# Substitutions in a minibinder for the cyclic AMP receptor protein

The target is the bacterial cyclic AMP receptor protein.

Target sequence: MEDEKKIISLLYANPIFSKLGIEDMKKIMNFLELVSYKKGDVIFREGDIGDSVYFIVKGSVGIYKKKNFFGISRDVKLFELRCPEALGELSIFDNFLRSATAVAESDCELLKLTRNSFVEMEKSDHRVAYHITRSILMIVAKRLRKTTEELVKFM

Starting binder: MERRRAREELEAAAALFAEAQERFKEAAASGGNSPPEQRINILLKRAVKLMDAEDDDDGDDPATYKRLRAVFRAASDLQRLIEQ

The two are predicted to dock like this:
Amino acid sequence: MEDEKKIISLLYANPIFSKLGIEDMKKIMNFLELVSYKKGDVIFREGDIGDSVYFIVKGSVGIYKKKNFFGISRDVKLFELRCPEALGELSIFDNFLRSATAVAESDCELLKLTRNSFVEMEKSDHRVAYHITRSILMIVAKRLRKTTEELVKFM
Amino acid sequence: MERRRAREELEAAAALFAEAQERFKEAAASGGNSPPEQRINILLKRAVKLMDAEDDDDGDDPATYKRLRAVFRAASDLQRLIEQ
């Protein structure tokens, strides 16, 4: 009840979901879980089987990747993400291993969408799935541009 | 007409991501001796522009959704390649 009201208000405020009408928001709400993390919590680790996508609604999340320097493995922070960013978005269609570790950099609230729930949503209303997928794709594309621009700076 | 245009734009975007992937592979294989990064950035900017078109293309058309998923896979493949 209160979680449903909170989730709807979070969807309404989030650009990822902003093209959905209220009836579509009510549909997708049934597939989302509000989850909380404390500063320092690991949300998922590099190499884990990806089974869910997370949408940041409060707080910040650091993205870390293991790099090897002369046989010594170190975690390197790649990004710090905030609302309206998404995490683990590459797992929405496939069983990809997590490509990085996600750590709460502050107390966080996230909306979790499992791949199984996305498949059910897609079967029930592929139009809603279309809009969610398009919104996630734009996030991915913007991130790719930023990453590529950083590579140009160092070459 | 409008749905056909949206599908064509999504196909073009997918092709741009695939080309960007090939340019990145070439740069990685050459040890950075080719000039790929500016070309990749141009391809990505064009892909984003195509996907960000304002045409009223709803997700009711399964063929349009299928093309969107193909674009997503192409973008995801590139992201995983860069993150290696």

All structures and binding changes here are computer predictions, not laboratory measurements.

## Around the binder's fourth helix

The first trial combines Phe17Trp, Asp60Leu and Ile82Val. On the target, Phe17 rests against Leu144, Asp60 grazes His126 and Arg127, and Ile82 skims Leu144, Thr147, Thr148 and Leu151. Does the predicted hold change?

Yes, it weakens greatly. Trp17 keeps Leu144, Val82 meets Leu144 and Thr147, and Leu60 makes a backbone hydrogen bond to His126. Leu60 also reaches Tyr130, which the binder's Thr64 loses. These contacts do not explain so large a drop.

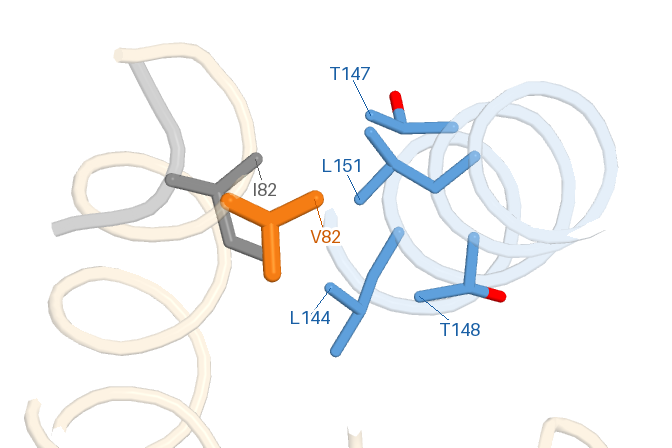
Ile82Val near the target's Leu144, Thr147, Thr148 and Leu151, with the old side chain gray, the new one orange and target residues blue. These views use one predicted model apiece and draw its polar contacts as dashes; the text counts only contacts that most of the models share.

The binder's Tyr65 hydrogen-bonds to the target's Glu122 and lies against His126, Ala129 and Tyr130. With Tyr65Arg, is the binder predicted to become less sticky?

Yes, far less, and it cannot be placed reliably on the target. Arginine could in principle pair with Glu122, but probably cannot replace the ring's broad, flat contact.

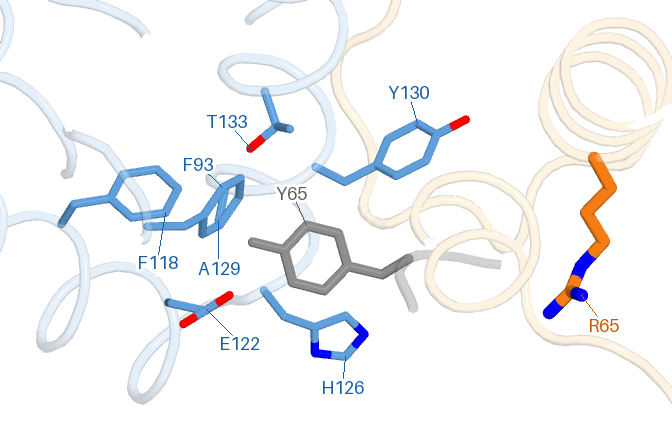
Tyr65Arg, laid onto the parent's pose, near the target's Glu122, His126, Ala129 and Tyr130.

Next come Asp57Glu, Arg69Trp and Leu78Met. Asp57 has no lasting target contact, Arg69 touches Phe93 and forms a salt bridge with Glu122, and Leu78 meets Leu144. Is the prediction stronger binding, weaker binding or no change?

Much weaker binding, with no dependable pose. Trading a salt bridge for a bulky, uncharged ring is a plausible cause, though no substitution is tested separately.

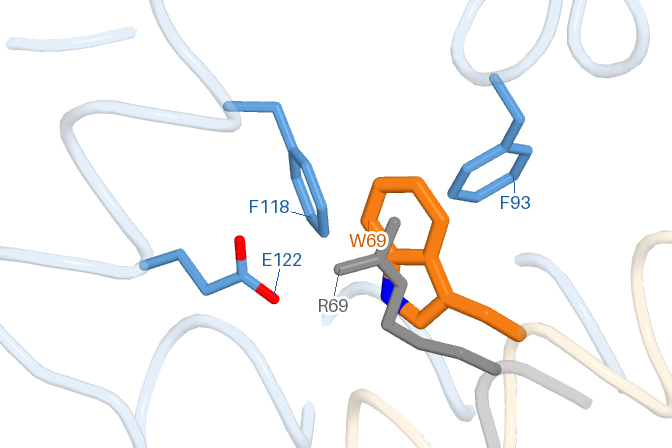
Arg69Trp beside the target's Phe93, Phe118 and Glu122.

The binder's Lys45 lies against the target's like-charged Arg145, Ala75 brushes Leu137, Val140 and Leu144, and Arg80 leans on Phe96. Do Lys45Phe, Ala75Leu and Arg80Trp alter the expected grip?

Yes, it loosens. Phe45 keeps Arg145 and Leu75 settles against Leu137, Val140 and Ala141, but Trp80 finds no steady partner and the binder's Phe17 loses Leu144. Those losses may outweigh the added nonpolar contact. The starting design remains the parent.

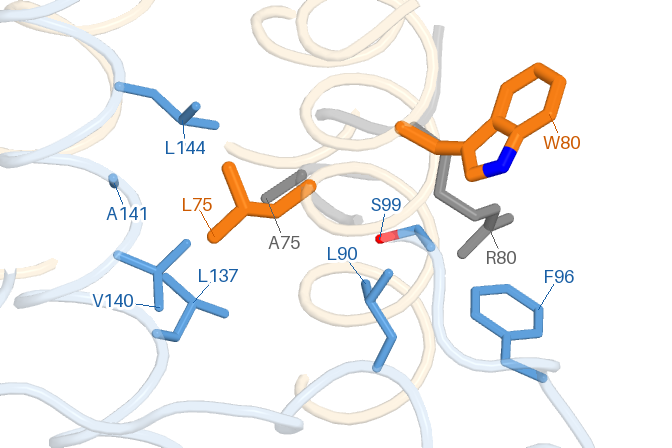
Ala75Leu and Arg80Trp with the target's Leu90, Phe96, Leu137, Val140, Ala141 and Leu144.

## The third helix and its neighbors

Met51, in the binder's third helix, touches the target's Leu137 and Met138, and its backbone hydrogen-bonds to Arg134. Does Met51Leu lower the predicted stickiness?

No, it raises it, and this variant becomes the parent. Leu51 keeps Arg134 and Leu137, though not Met138. The binder's Phe17 gains Ala141, Val48 gains Lys142, and Lys45 eases away from Arg145's charge. Compact, less flexible leucine may let the helix seat better.

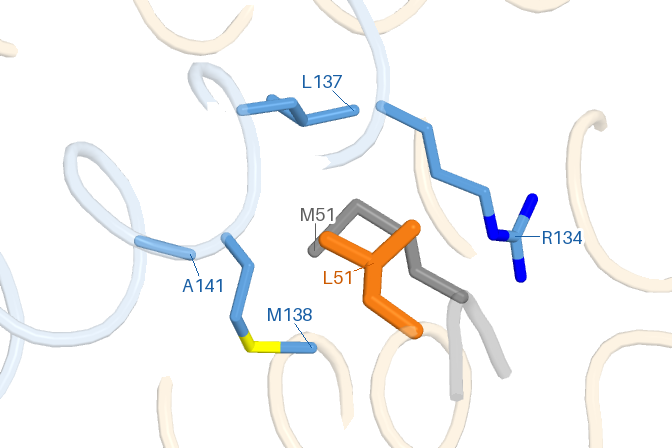
Met51Leu among the target's Arg134, Leu137, Met138 and Ala141.

Glu8, in the binder's first helix, makes no persistent target contact. Where does Glu8Arg fall in the prediction: stronger, weaker or unchanged?

Essentially unchanged, so the parent stays. Arg8 has no partner either, and the reversed charge is probably too distant to matter.

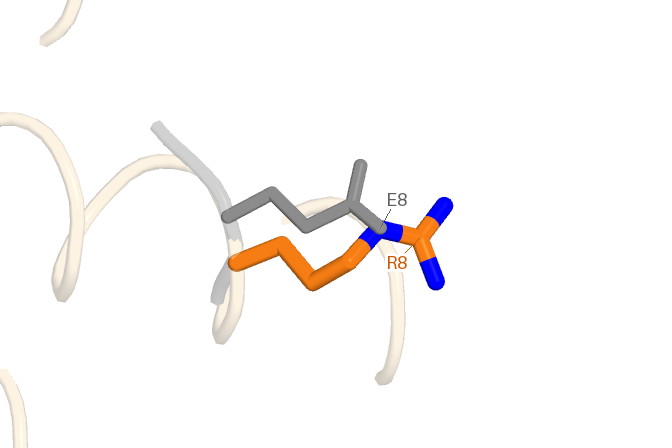
Glu8Arg, with no target residue close enough to draw.

Asp57 has no regular partner, Thr64 touches the target's Tyr130, and Leu68 lies against Tyr130, Thr133 and Arg134. Is a binder with Asp57Met, Thr64Glu and Leu68Val predicted to hold on differently?

Not really, and the parent is kept. Glu64 and Val68 retain the old partners, Met57 reaches Tyr130, and the binder's Asp58 and Pro62 pick up His131 and His126. This patch seems tolerant, although opposing effects could cancel.

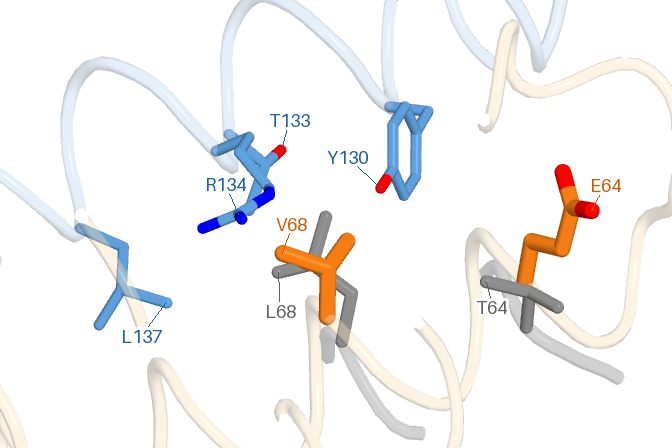
Leu68Val and Thr64Glu beside the target's Tyr130, Thr133, Arg134 and Leu137.

Another trial joins Leu44Met, Leu50Tyr and Leu51Ala. On the target, Leu44 meets Leu144, Arg145 and Thr148, Leu50 grazes Arg134, and Leu51 engages Arg134 and Leu137. Is the binder expected to lose stickiness?

Yes, a great deal. Met44 keeps its partners, Tyr50 has none, and Ala51 retains only the backbone bond to Arg134. The Phe17 and Val48 contacts gained with Met51Leu vanish. Alanine may leave a gap over Leu137, though the other substitutions could contribute.

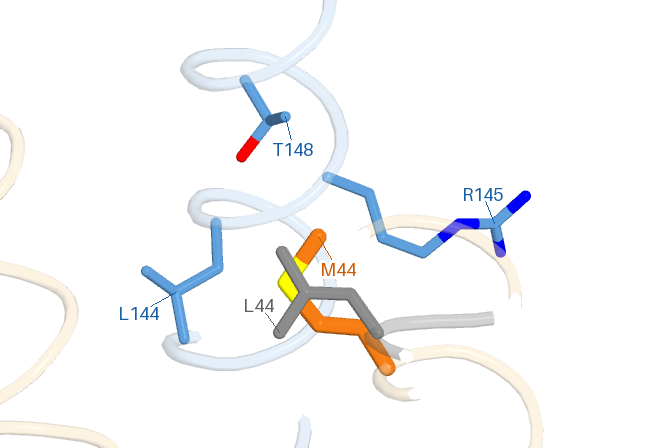
Leu44Met next to the target's Leu144, Arg145 and Thr148.

Asn41 hydrogen-bonds to the target's Thr148, Leu51 covers Leu137, and Ser76 skims Leu90 and Phe96. Do Asn41His, Leu51Glu and Ser76Tyr give a stronger, weaker or similar binder in the prediction?

A far weaker one, whose position on the target is uncertain. A charge against nonpolar Leu137 could be costly, as could a disturbed hydrogen bond or crowding by tyrosine. The trial cannot separate these.

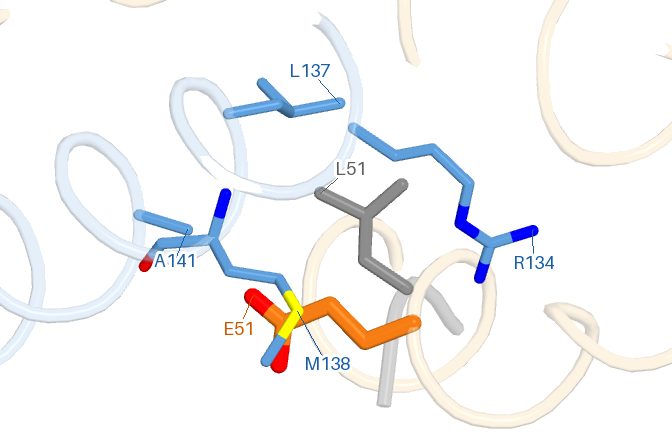
Leu51Glu near the target's Arg134, Leu137, Met138 and Ala141.

## Across the third and fourth helices

In the parent, Tyr65 hydrogen-bonds to the target's Glu122 and rests on Ala129 and Tyr130. Does Tyr65Lys change the modelled hold?

Yes, the binder loses hold. Lys65 forms a salt bridge with Glu122 but gives up Ala129 and Tyr130, and the binder's Lys45 again nears Arg145's charge. As with arginine, a positive charge appears to be a poor exchange for the ring.

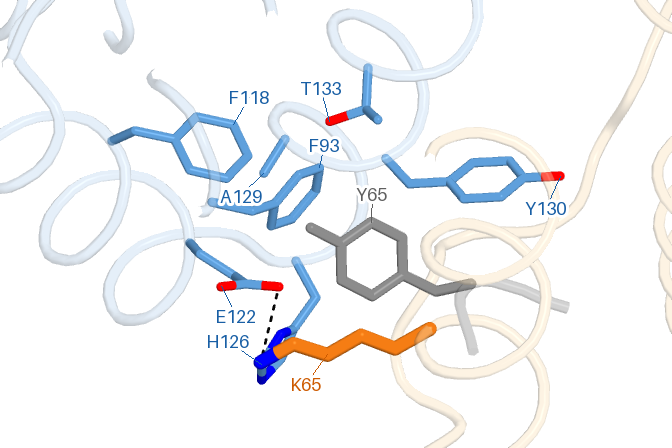
Tyr65Lys beside the target's Glu122, Ala129 and Tyr130.

Along the third helix, Gln38 touches the target's Val152, Leu44 meets Leu144, Arg145 and Thr148, and Asp52 lies against Met138. Do Gln38Arg, Leu44Val and Asp52Glu make the binder less sticky in the prediction?

No, stickier, and the new parent carries all three. Arg38 keeps Val152, Val44 lets go of Thr148, and Glu52 forms a salt bridge with Arg145. The binder's Asn41 fits against Thr148 and Val152. Glutamate's longer reach and valine's smaller bulk may both help, but neither is isolated.

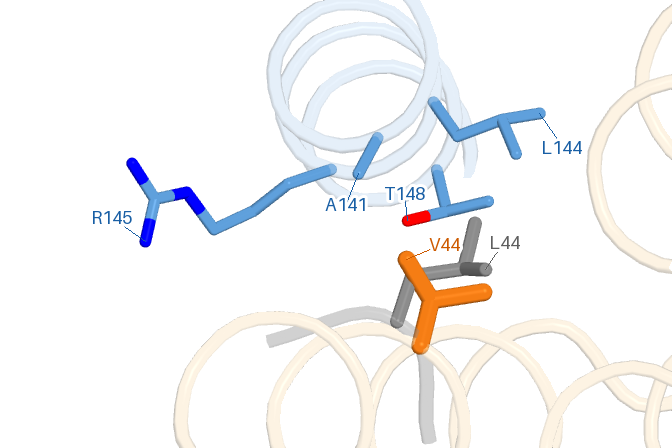
Leu44Val with the target's Ala141, Leu144, Arg145 and Thr148.

Leu51 now touches the target's Leu137 and Met138, with its backbone bonded to Arg134. Is Leu51Tyr predicted to strengthen binding, weaken it or leave it alone?

It weakens it sharply. Tyr51 keeps those partners and adds a hydrogen bond to Arg134's backbone, while the binder's Lys45 loses Arg145. The contacts alone do not account for the drop. Perhaps the ring is too bulky for a site that suits leucine.

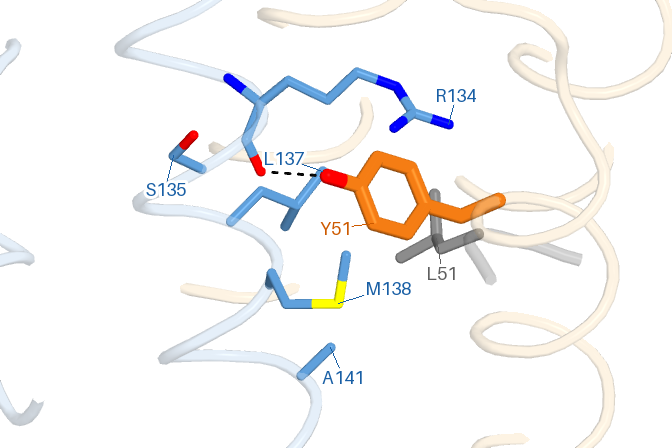
Leu51Tyr among the target's Arg134, Ser135, Leu137 and Met138.

On the target, Val48 meets Ala141 and Arg145, Phe72 nestles among Ile92, Phe93, Ile136 and Leu137, and Gln79 touches Leu90 and Leu144. With Val48Ile, Phe72Val and Gln79Asn, is the expected grip any different?

Yes, it is weaker. Ile48 keeps its partners, but Val72 reaches only Leu137 and Asn79 only Leu144. The binder's Glu83 also loses its hydrogen bond to Ser99. Underfilling the hydrophobic pocket around Phe72 is a likely, unconfirmed cause.

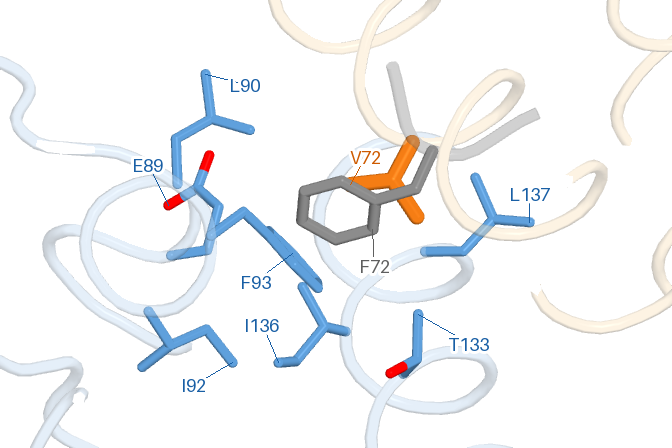
Phe72Val near the target's Ile92, Phe93, Ile136 and Leu137.

## The loop and flanking helices

Asp55, in a binder loop, only brushes the target's Tyr130 and Arg134. Does Asp55Glu reduce predicted stickiness?

No, it stays about equal, and the parent stands. Glu55 makes no lasting contact, so this similar acid probably just faces solvent.

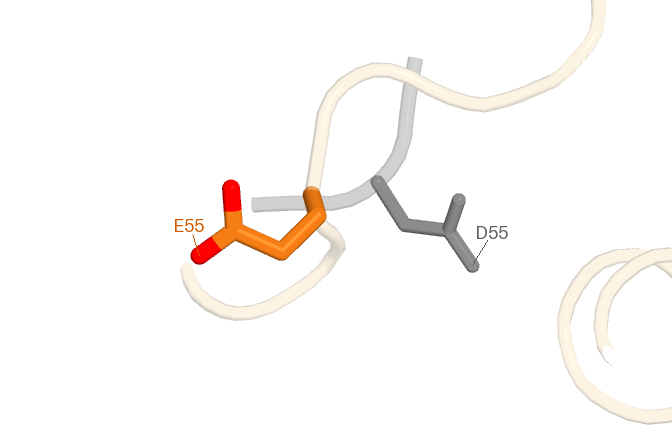
Asp55Glu, with no target residue near enough to show.

Leu10 grazes the target's Arg134, Asn41 hydrogen-bonds to Thr148 and touches Glu149 and Val152, and Asp56 meets His131. How do Leu10Glu, Asn41Leu and Asp56Ser sort in the prediction: stronger, weaker or unchanged?

Weaker. Glu10 gains a hydrogen bond to Tyr130, but Leu41 cannot make one to Thr148 despite keeping its neighbors, and Ser56 loses His131. These losses may matter, or Glu10 may unsettle the binder's own core.

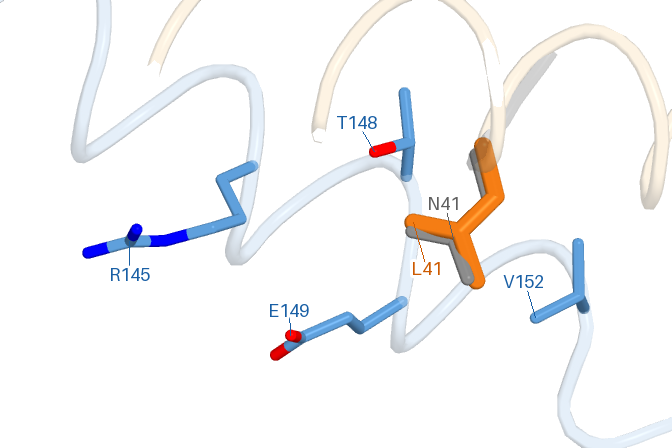
Asn41Leu beside the target's Arg145, Thr148, Glu149 and Val152.

The binder's Ile82 lightly touches the target's Leu144, Thr147 and Thr148. Does Ile82Arg shift the computed hold?

Not appreciably, so the parent stays. Arg82 skims the same residues plus Leu151, suggesting an exposed edge with room for a long, charged side chain.

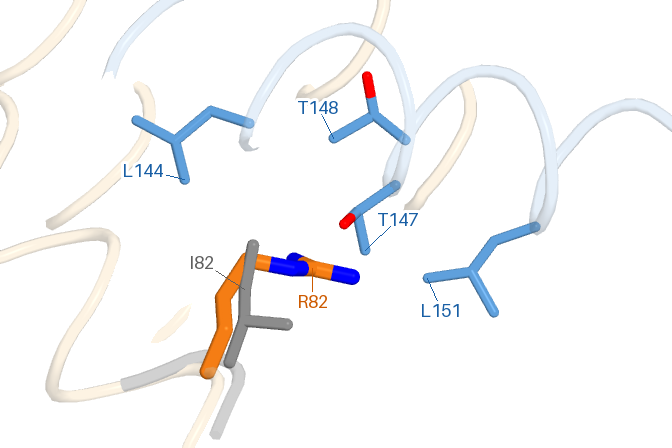
Ile82Arg near the target's Leu144, Thr147, Thr148 and Leu151.

Val71, in the binder's fourth helix, sits against the target's Leu137. Is Val71Gln predicted to make the binder less sticky?

Yes, much less. Gln71 still touches Leu137, but probably buries a polar amide where nothing repays the loss of its hydrogen bonds to water.

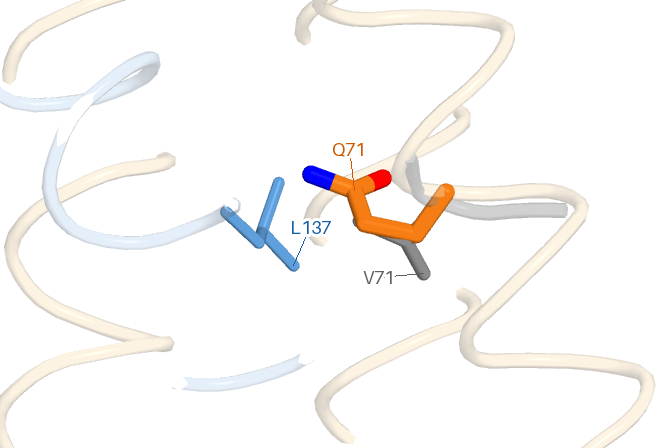
Val71Gln against the target's Leu137.

The binder's Gln79 contacts the target's Leu90 and Leu144. Does Gln79Leu belong with stronger, weaker or unchanged predicted binding?

Roughly unchanged, and it is not carried forward. Leu79 keeps Leu144 and trades Leu90 for Arg143. The binder's Arg73 gains a salt bridge to Asp94 while Glu83 loses Ser99, so gains and losses may balance.

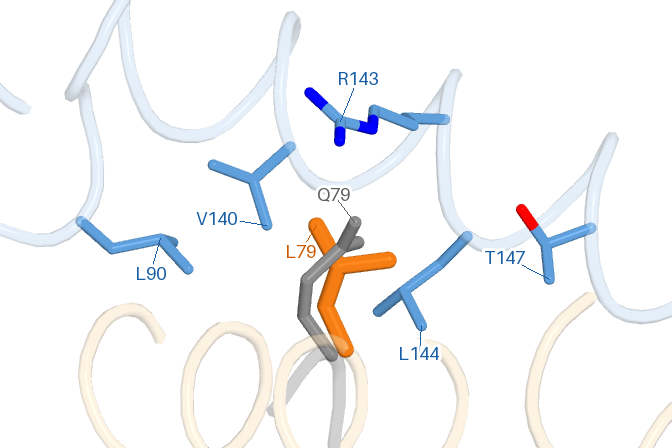
Gln79Leu with the target's Leu90, Val140, Arg143, Leu144 and Thr147.

## What the target wants from a binder

The best design carries Gln38Arg, Leu44Val, Met51Leu and Asp52Glu. It is predicted to bind far better than the starting design, with a confidently modelled interface.

Final binder: MERRRAREELEAAAALFAEAQERFKEAAASGGNSPPERRINILVKRAVKLLEAEDDDDGDDPATYKRLRAVFRAASDLQRLIEQ

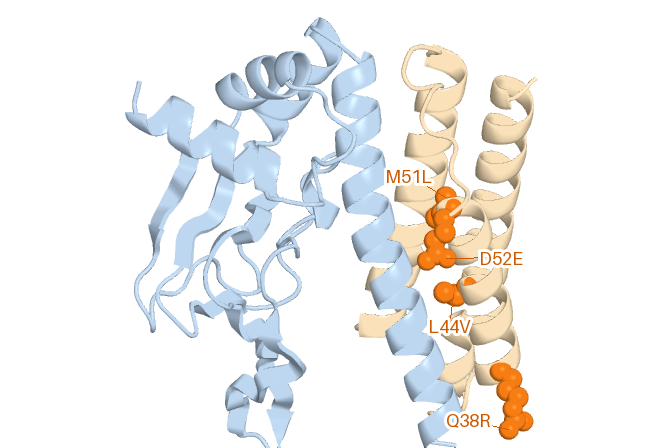
The final complex, with the target pale blue, the binder pale orange and side chains that differ from the start as orange spheres.

The predictions favor nonpolar side chains of the right size around the target's Leu137: leucine at binder position 51, valine at 71 and, on less direct evidence, phenylalanine at 72. Phe17, Val44 and Leu78 cover the target's Leu144. At position 65, they favor tyrosine, which both bonds to Glu122 and lies against Ala129 and Tyr130.

Polar partners surround this core. The binder's Arg69 pairs with Glu122, Glu52 with Arg145 and Asn41 with Thr148. These look worth keeping, although each was changed only alongside other substitutions. Positions 8, 55, 79 and 82 tolerate the single substitutions tried, without gain.

The predictions disfavor tyrosine at 51, glutamine at 71 and a positive charge in place of Tyr65. Combined trials also caution against alanine or glutamate at 51 and a small residue at 72. Against this target, a close fit between nonpolar surfaces appears to count for more than an extra hydrogen bond or salt bridge.